The starting design is an antibody Fv modelled against a transglycosylase SLT domain-containing protein from Mycobacteriaceae. All structures and binding effects here come from computation rather than experiment.

Target: MAAIRKALDIKGIHDPAARARWERGMDLVARRESNYNANAINNWDSNAARGTPSKGAFQFIAPTFAAYHQPGTSRDIHNLVAQACAFINYAMGRYGVAVDASNLADRIQQADPRRSPKGY

Starting design: VH: EVQLLESGGGLVQPGGSLRLSCAASGFTFSSYLMSWVRQAPGKGLEWVSSINLVGNLAYYADSVKGRFTISRDNSKNTLYLQMNSLRAEDTAVYYCARDGKWHIKRVTGEPVWGQGTTVTVSS VL: QAVLTQPASLSASPGASASLTCTLRSGFSVGDYYIYWYQQKPGSPPQYLLRYNSDSDKQQGSGVPSRFSGSKDASANAGILLISGLQSEDEADYYCMIVLRNRWVFGGGTKLTVL

In silico complex, binder last:
């Protein structure tokens, strides 16, 4: 949660209602993907020989983390703040989620508490 | 067949404006981030701008920021580039391009490029 | 200070192999990126050849011959495009690219001459 709040500050998302929607959706995604484990590595999608495991609280692979990386945050894929920023950039860039997160749960099933978990 | 077809290039004086169009067919246009890439005569490739699926977030190269505006009309399967305050260094072939789909955990599909449209800014 | 560096030119004989490099600047690790490769012939748009992240996460472009392949050299911090069995039609400019912070970053390109 603290990392999500800091990411929202970095992204300049200050409206309290927008922040609450982002926090709720992102908290749910991080819990469903890894339970906030910054060091999580998904064995199904890679091992050391493959070099592409999903990593961190939001489960990026290294190239997608680099593509959605927020300037001014850590380049370490395991950094919780950097991952949270990259998720916001991905949600907006890939799913067209509005800056106020009004459509976050609608656009991303993994962020919708009314729907079951789904890989994203 | 996936196709991208650029139009709207031409000869324009420094300080002028021009609007490029890119007609897309053969794929679900609204599902892809779209980009403009340019190539000056005898030079390499330079990324210019990209726009997200719905058109509410855009990215620009520093060399064009504040002068160029990327937009899209998903109902017409068309990408646009509005170019204002044109300079001689903007002279190039402008390509419309689509990457594959970038997810958090994978990338699927492949890039597609158009044939290009030529913009000449006379000096 | 360019993020991606490619040699300006490379020559090789028909039937031989050419190894084209795309070196990332210090501060960027080749292991963290898809390396895209494009071929461009005079008067034509660039054509997608392939992208490479790892042997289990790579893609050959539609219609691109299997004699084109990608790899990474971690010790040189470089993406590699290998062209085996060189043919005269392989004479072209070759560009590498990565996606970084929603931007496409191209290398300067390599002119491959097939003698």
């Amino acid at each position: 949660m603290a990392a999500i709040r800091k990411a929202l500050d970095i992204k300049g998302i200050h409206d309290p209602a927008a922040r609450a929607r982002w926090e709720r959706g992102m908290d749910l995604v991080a819990r469903r993907e890894s339970n906030y484990n910054a060091n999580a590595i998904n064995n199904w999608d890679s091992n050391a020989a493959r070099g592409t495991p999903s990593k961190g609280a939001f489960q990026f692979i290294a190239p997608t983390f680099a593509a959605y990386h927020q300037p001014g945050t850590s380049r370490d894929i395991h950094n919780l703040v950097a991952q949270a920023c990259a998720f916001i950039n991905y949600a907006m860039g890939r799913y067209g989620v509005a800056v106020d997160a009004s459509n976050l749960a609608d656009r991303i099933q993994q962020a919708d508490p009314r729907r079951s978990p789904k890989g994203y | 067949e996936v196709q991208l077809l650029e139009s709207g290039g031409g000869l324009v004086q420094p300080g002028g404006s021009l609007r490029l169009s890119c007609a897309a067919s053969g794929f679900t246009f609204s599902s892809y981030l779209m980009s403009w890439v340019r190539q000056a005569p005898g030079k390499g490739l330079e990324w210019v701008s990209s726009i997200n699926l719905v058109g509410n977030l855009a990215y620009y190269a520093d060399s064009v920021k504040g002068r160029f505006t990327i937009s899209r009309d998903n109902s017409k399967n068309t990408l646009y580039l509005q170019m204002n305050s044109l300079r001689a260094e903007d002279t190039a072939v402008y390509y419309c391009a689509r990457d594959g789909k970038w997810h958090i955990k994978r990338v699927t599909g492949e890039p597609v490029w158009g044939q290009g449209t030529t913009v000449t800014v006379s000096s | 200070q360019a993020v991606l560096t490619q040699p300006a030119s490379l020559s090789a004989s028909p039937g031989a192999s050419a190894s084209l490099t795309c070196t990332l600047r210090s501060g960027f690790s080749v292991g963290d990126y898809y390396i895209y490769w494009y071929q461009q012939k005079p008067g034509s748009p660039p054509q997608y050849l392939l992208r490479y992240n790892s042997d289990s996460d790579k893609q050959q472009g539609s219609g691109v011959p299997s004699r084109f392949s990608g790899s990474k050299d971690a010790s040189a911090n470089a993406g590699i495009l290998l062209i085996s069995g060189l043919q005269s039609e392989d004479e072209a400019d070759y560009y590498c690219m990565i996606v970084l912070r929603n931007r496409w970053v191209f290398g300067g390109g390599t002119k491959l001459t097939v003698l």

Numbering runs sequentially along each chain. In CDR-H3, heavy I104 sits among target aromatics and heavy K105 pairs with target E33. CDR-H2 lies against target M92 to G96, while the light chain covers the target helix around P63 to A67. Each variant is made from the template, the best design so far.

## Light Y33→E and N53→H

Light Y33 rests on target A66, and light N53 on target P63. Where does this variant land relative to the template?

Result: Far below it, as predicted, with no reliable pose. Placing a charge against alanine may be costly, but the two mutations cannot be separated.

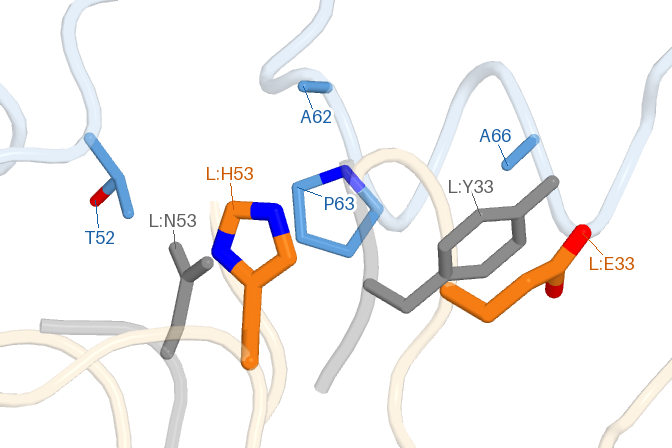
Light Y33→E and N53→H near target T52, A62, P63 and A66, with old side chains gray, new ones orange and target residues blue. Each close-up shows one of several predicted models, with close polar atoms joined by dashes; the discussion ignores those that don't recur across predictions.

## Light D32→L and V99→W

Light D32 touches target A62, and light V99 touches target A67. Does this variant hold the target more tightly?

Result: Seemingly not; its predicted grip loosens sharply, and its placement is uncertain. Tryptophan may crowd the helix, though losing the aspartate could also matter.

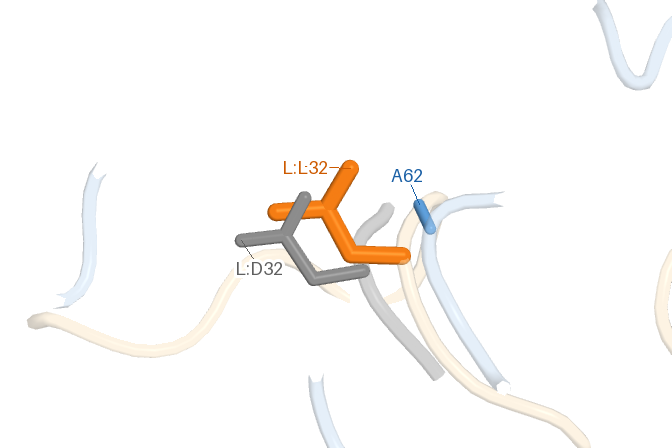
Light D32→L beside target A62.

## Heavy R106→M

Heavy R106 only grazes target I61 and T64. With methionine there, is binding predicted to drop?

Result: No, it is predicted to stay level, and the template stands. Methionine makes equally little contact, suggesting a peripheral position.

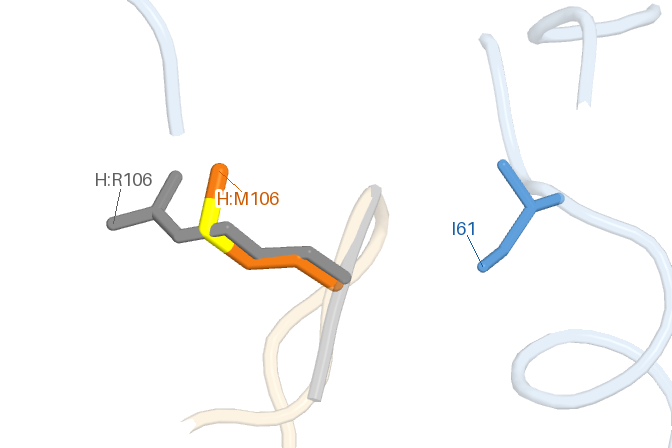
Heavy R106→M beside target I61.

## Heavy I104→N

Heavy I104 nestles against target F60, Y90 and Y120, its backbone hydrogen-bonded to target I61 and T64. Would the asparagine variant outcompete the template?

Result: No, it is expected to lose badly. No dependable pose emerges, probably because a polar amide is poorly suited to an aromatic pocket.

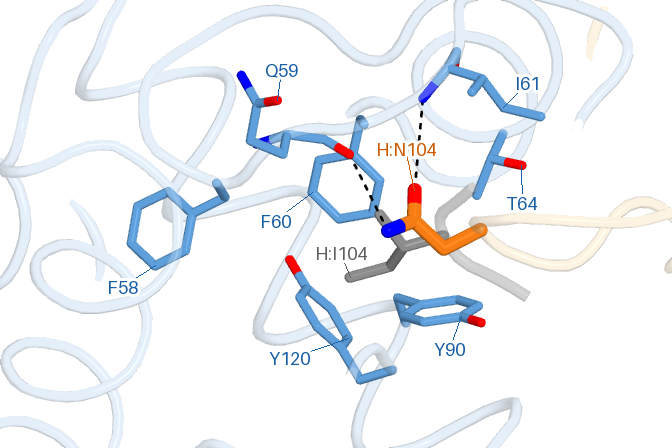
Heavy I104→N among target F60, I61, T64, Y90 and Y120.

## Light Y33→F and S54→K

Light Y33 lies on target A66, while light S54 brushes target R50 and T52. Where does this pair land?

Result: On par in predicted binding, so neither mutation is kept. Light F33 still covers target A66, suggesting the hydroxyl is dispensable. Light K54 touches target T52 and hydrogen-bonds to the target G51 backbone, without evident net benefit.

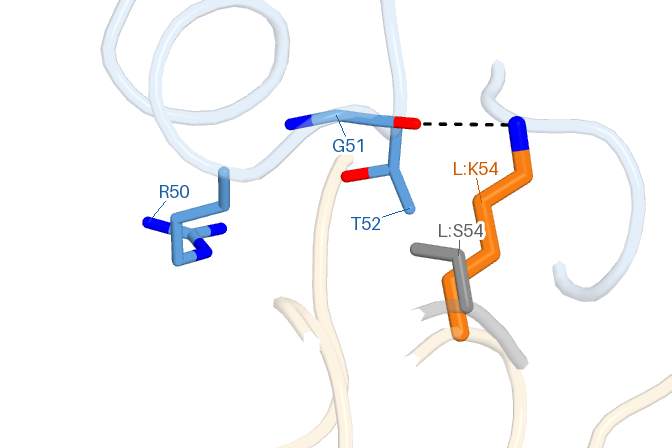
Light S54→K beside target R50, G51 and T52.

## Heavy K105→G

Heavy K105 forms a salt bridge with target E33 and leans on target Y120. Does the glycine variant hold on more tightly?

Result: Seemingly not; its computed grip is far weaker, with no trustworthy pose. Glycine removes both charge and packing surface, and may also make CDR-H3 floppier.

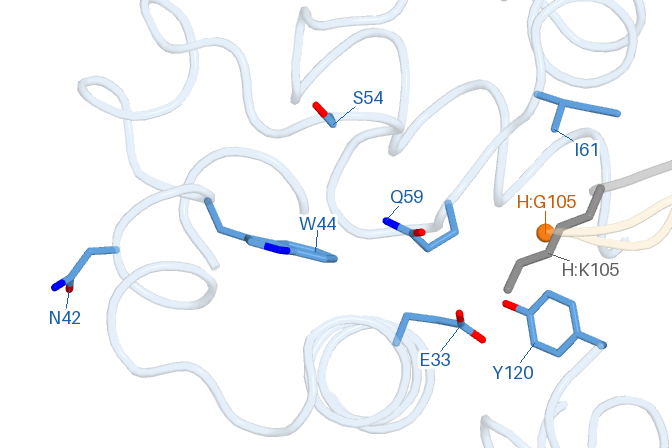
Heavy K105→G near target E33, Q59 and Y120.

## Heavy I104→M

Assume methionine replaces heavy I104 against target F60, Y90 and Y120. Is binding predicted to drop?

Result: No, the prediction stays level, and isoleucine remains. Methionine keeps both backbone bonds and trades target Y120 for F58 and F87, while light contacts with target R50 and T52 lapse. The pocket appears to accept either hydrophobic shape.

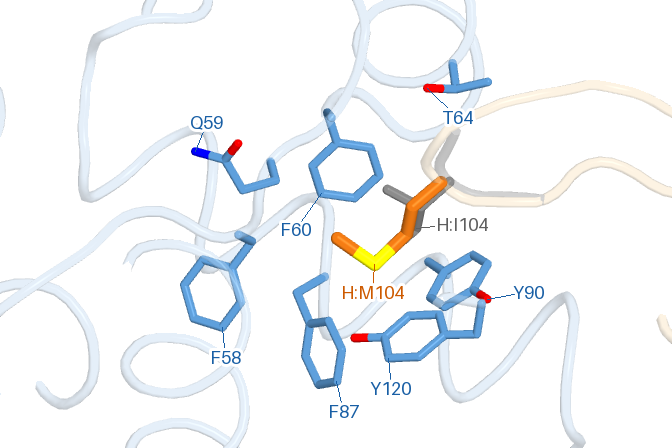
Heavy I104→M among target F58, F60, F87, Y90 and Y120.

## Light Y34→D and D57→P

Light Y34 covers target P63, and light D57 meets target T52. Would this variant outcompete the template?

Result: No, it is predicted to lose heavily and cannot be placed with confidence. Aspartate may forfeit useful ring packing, or the new proline may distort CDR-L2.

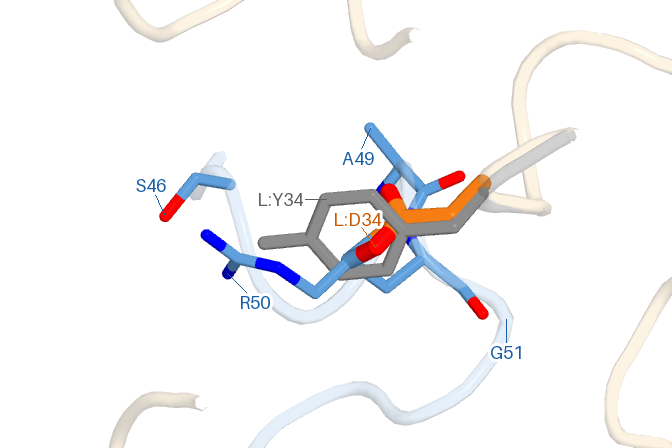
Light Y34→D, with the old binder laid onto the new pose, near target S46, A49, R50 and G51.

## Light Y33→P and R101→K

Light Y33 contacts target A66. Light R101 makes backbone bonds to target A66 and A67, touches target H69 and P71, and sits near the likewise positive target R75. Where does this variant land?

Result: Far below the template in the prediction, without a credible pose. Lysine preserves the charge, so proline disturbing CDR-L1 is the likelier cause, though unproven.

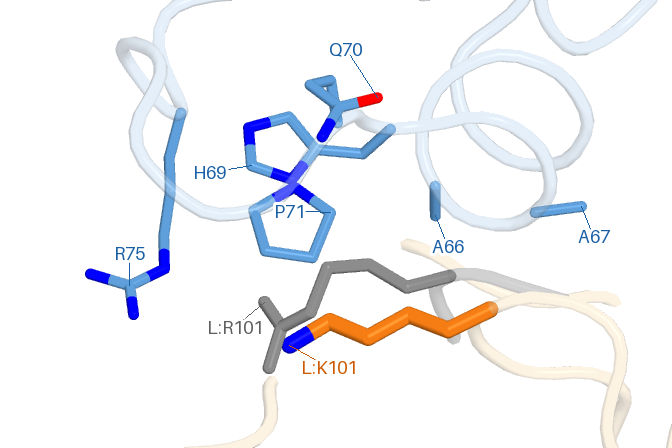
Light R101→K near target A66, A67, H69, P71 and R75.

## Heavy H103→D and light L100→D

Heavy H103 skims target T64, Y68, Y90 and R94; light L100 hardly reaches target A66 and A67. Does this variant hold on more tightly?

Result: Seemingly yes; predicted binding improves, and both mutations enter the template. Heavy D103 forms a salt bridge with target R94, light D100 forms one with target R75, and light R101 gains a hydrogen bond to target H69. Turning loose contacts into charge pairs probably helps, though each mutation's share is unknown.

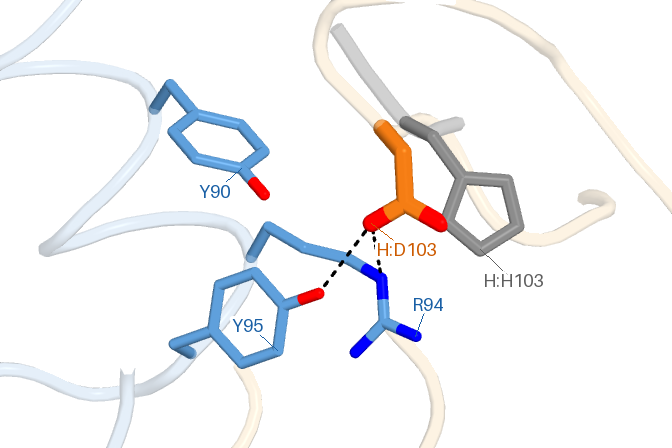
Heavy H103→D beside target Y90, R94 and Y95.

## Heavy I104→M and light N53→Q

Heavy I104 now touches target F60, F87, Y90 and Y120, and light N53 touches target P63. With both replaced, is binding predicted to drop?

Result: No, it is predicted to hold steady, and the template is unchanged. Methionine reaches target F58 instead of Y120 and loses the bond to target T64, while glutamine stays on target P63. Shifts in neighbouring CDR-H3 contacts seem to balance out.

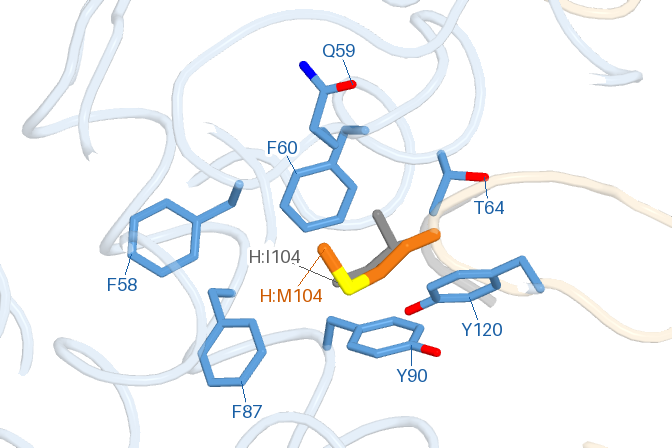
Heavy I104→M near target F58, F60, T64, F87 and Y90.

## Heavy L53→I

Heavy L53, in CDR-H2, lies against target R94 and Y95. Would the isoleucine variant outcompete the template?

Result: Yes, it is predicted to, and it becomes the template. Isoleucine keeps only target Y95 of those two contacts. Its branching may fit better, but the contacts do not explain the gain.

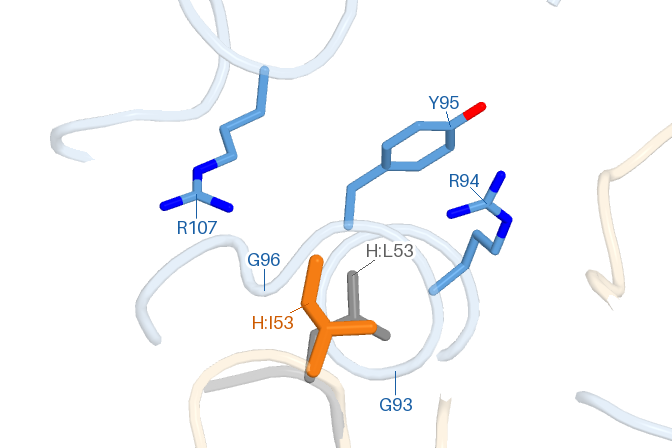
Heavy L53→I beside target R94, Y95 and G96.

## Heavy I104→M and light R101→S

Heavy I104 sits against target F60, F87 and Y90. Light R101 bonds to target A66, A67 and H69, still close to target R75. Where does this variant land?

Result: Above the template in predicted binding, and both mutations carry forward. Methionine keeps the same contacts. Serine retains those bonds and adds one to target R75, which loses its bond to light Y33. Since methionine is neutral in earlier variants, relief of charge repulsion is a plausible reason, but serine is not tested alone.

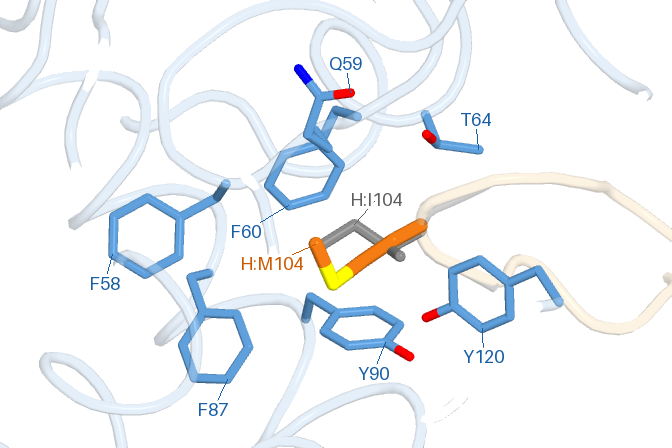
Heavy I104→M among target F60, F87 and Y90.

## Heavy D103→S and light S101→N

Heavy D103 pairs with target R94 and hydrogen-bonds to target Y95. Light S101 bonds to target A66, A67, H69 and R75. Does this variant grip more tightly?

Result: Seemingly not; its modelled hold weakens greatly. Heavy S103 loses both partners, making just a backbone bond to target T64, and light N101 loses the bond to target A67. Heavy W102 also leaves target Y68. The missing salt bridge may matter, as may asparagine's fit.

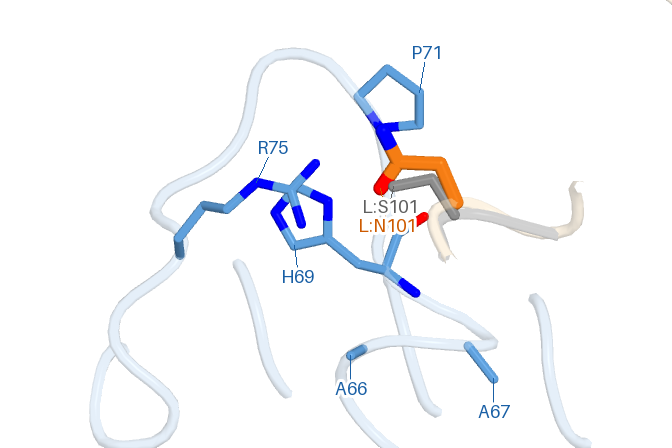
Light S101→N near target A66, A67, H69 and R75.

## Heavy K105→T and light S101→R

Heavy K105 engages target E33, N47, Q59 and Y120, while light S101 bonds to target A66, A67, H69 and R75. Assume both are replaced. Is binding predicted to drop?

Result: Yes, it is predicted to fall steeply. Threonine scarcely reaches the target, and arginine returns a positive charge beside target R75. As with glycine, losing the lysine's salt bridge probably contributes.

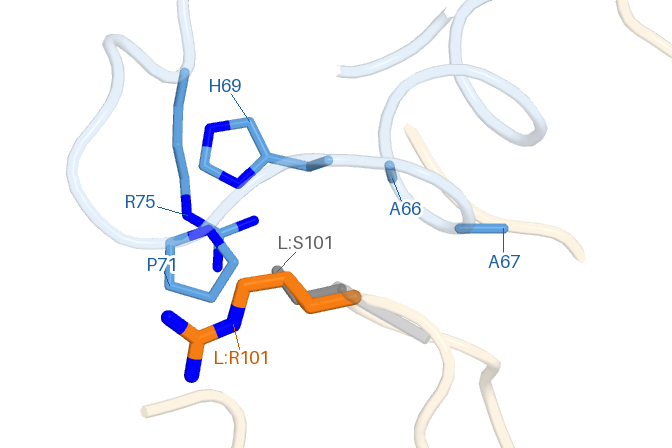
Light S101→R near target H69, P71 and R75.

## Light N53→L

Light N53 rests on target P63. Would the leucine variant outcompete the template?

Result: Plausibly not; they are predicted to be evenly matched, so asparagine stays. Leucine adds contact with target T52 while light Y34 loses target I61, perhaps an even trade.

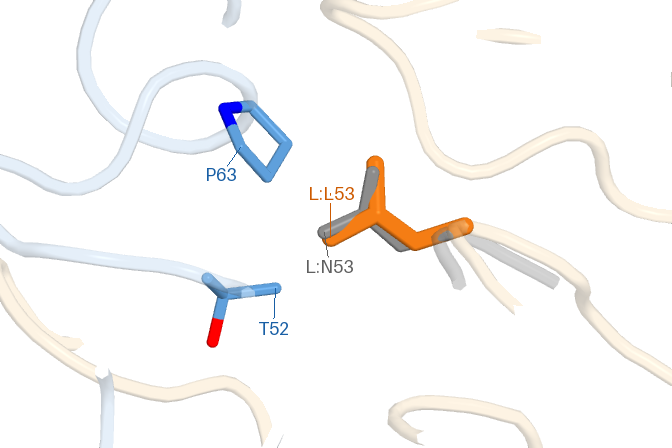
Light N53→L beside target T52 and P63.

## Heavy K101→D and light D100→W

Heavy K101 lies against target R94 despite their like charges, and light D100 pairs with target R75. Where does this variant land?

Result: Far below the template, by prediction. Heavy D101 gains a salt bridge to target R94, but heavy D103 loses its own. Tryptophan touches target A66 and R75 without pairing charges. One bridge merely moves while another disappears, which may explain the loss.

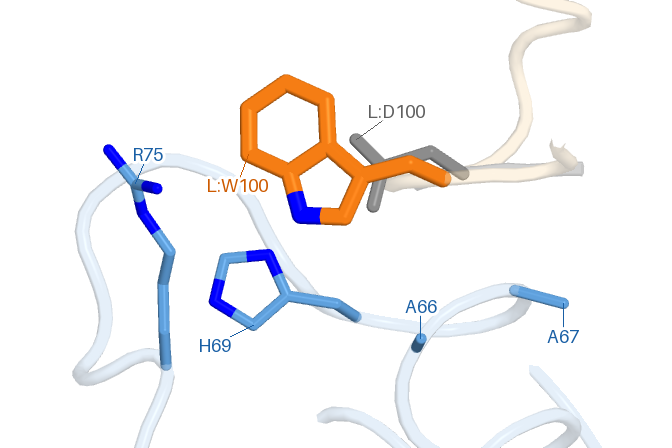
Light D100→W near target A66, A67, H69 and R75.

## The resulting design

The best design carries heavy L53→I, H103→D and I104→M with light L100→D and R101→S. It is predicted to bind far better than the start, with moderate confidence in the modelled interface.

Final design: VH: EVQLLESGGGLVQPGGSLRLSCAASGFTFSSYLMSWVRQAPGKGLEWVSSINIVGNLAYYADSVKGRFTISRDNSKNTLYLQMNSLRAEDTAVYYCARDGKWDMKRVTGEPVWGQGTTVTVSS VL: QAVLTQPASLSASPGASASLTCTLRSGFSVGDYYIYWYQQKPGSPPQYLLRYNSDSDKQQGSGVPSRFSGSKDASANAGILLISGLQSEDEADYYCMIVDSNRWVFGGGTKLTVL

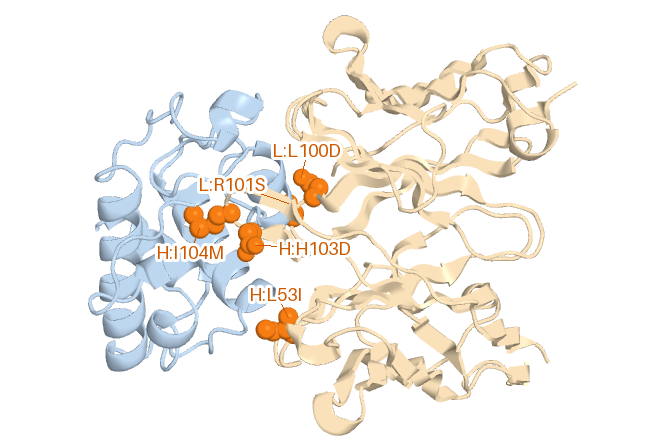
The whole final complex, target pale blue and binder pale orange, with side chains that differ from the start as orange spheres.

## What does this target want from a binder?

The predictions favor a CDR-H3 anchor with a hydrophobic isoleucine or methionine at heavy 104, among target F60, F87 and Y90, and lysine at heavy 105 reaching target E33. Around it, they favor aspartates at heavy 103 and light 100 facing target R94 and R75, a small, uncharged serine at light 101, and isoleucine at heavy 53 against target Y95.

They argue against a polar amide in the aromatic pocket, shortening heavy K105, or giving up the salt bridges. On less direct evidence from paired mutations, they also favor keeping aromatic rings at light 33 and 34 against target A66 and P63, and avoiding bulk at light 99, prolines at light 33 and 57, and positive charge beside target R75.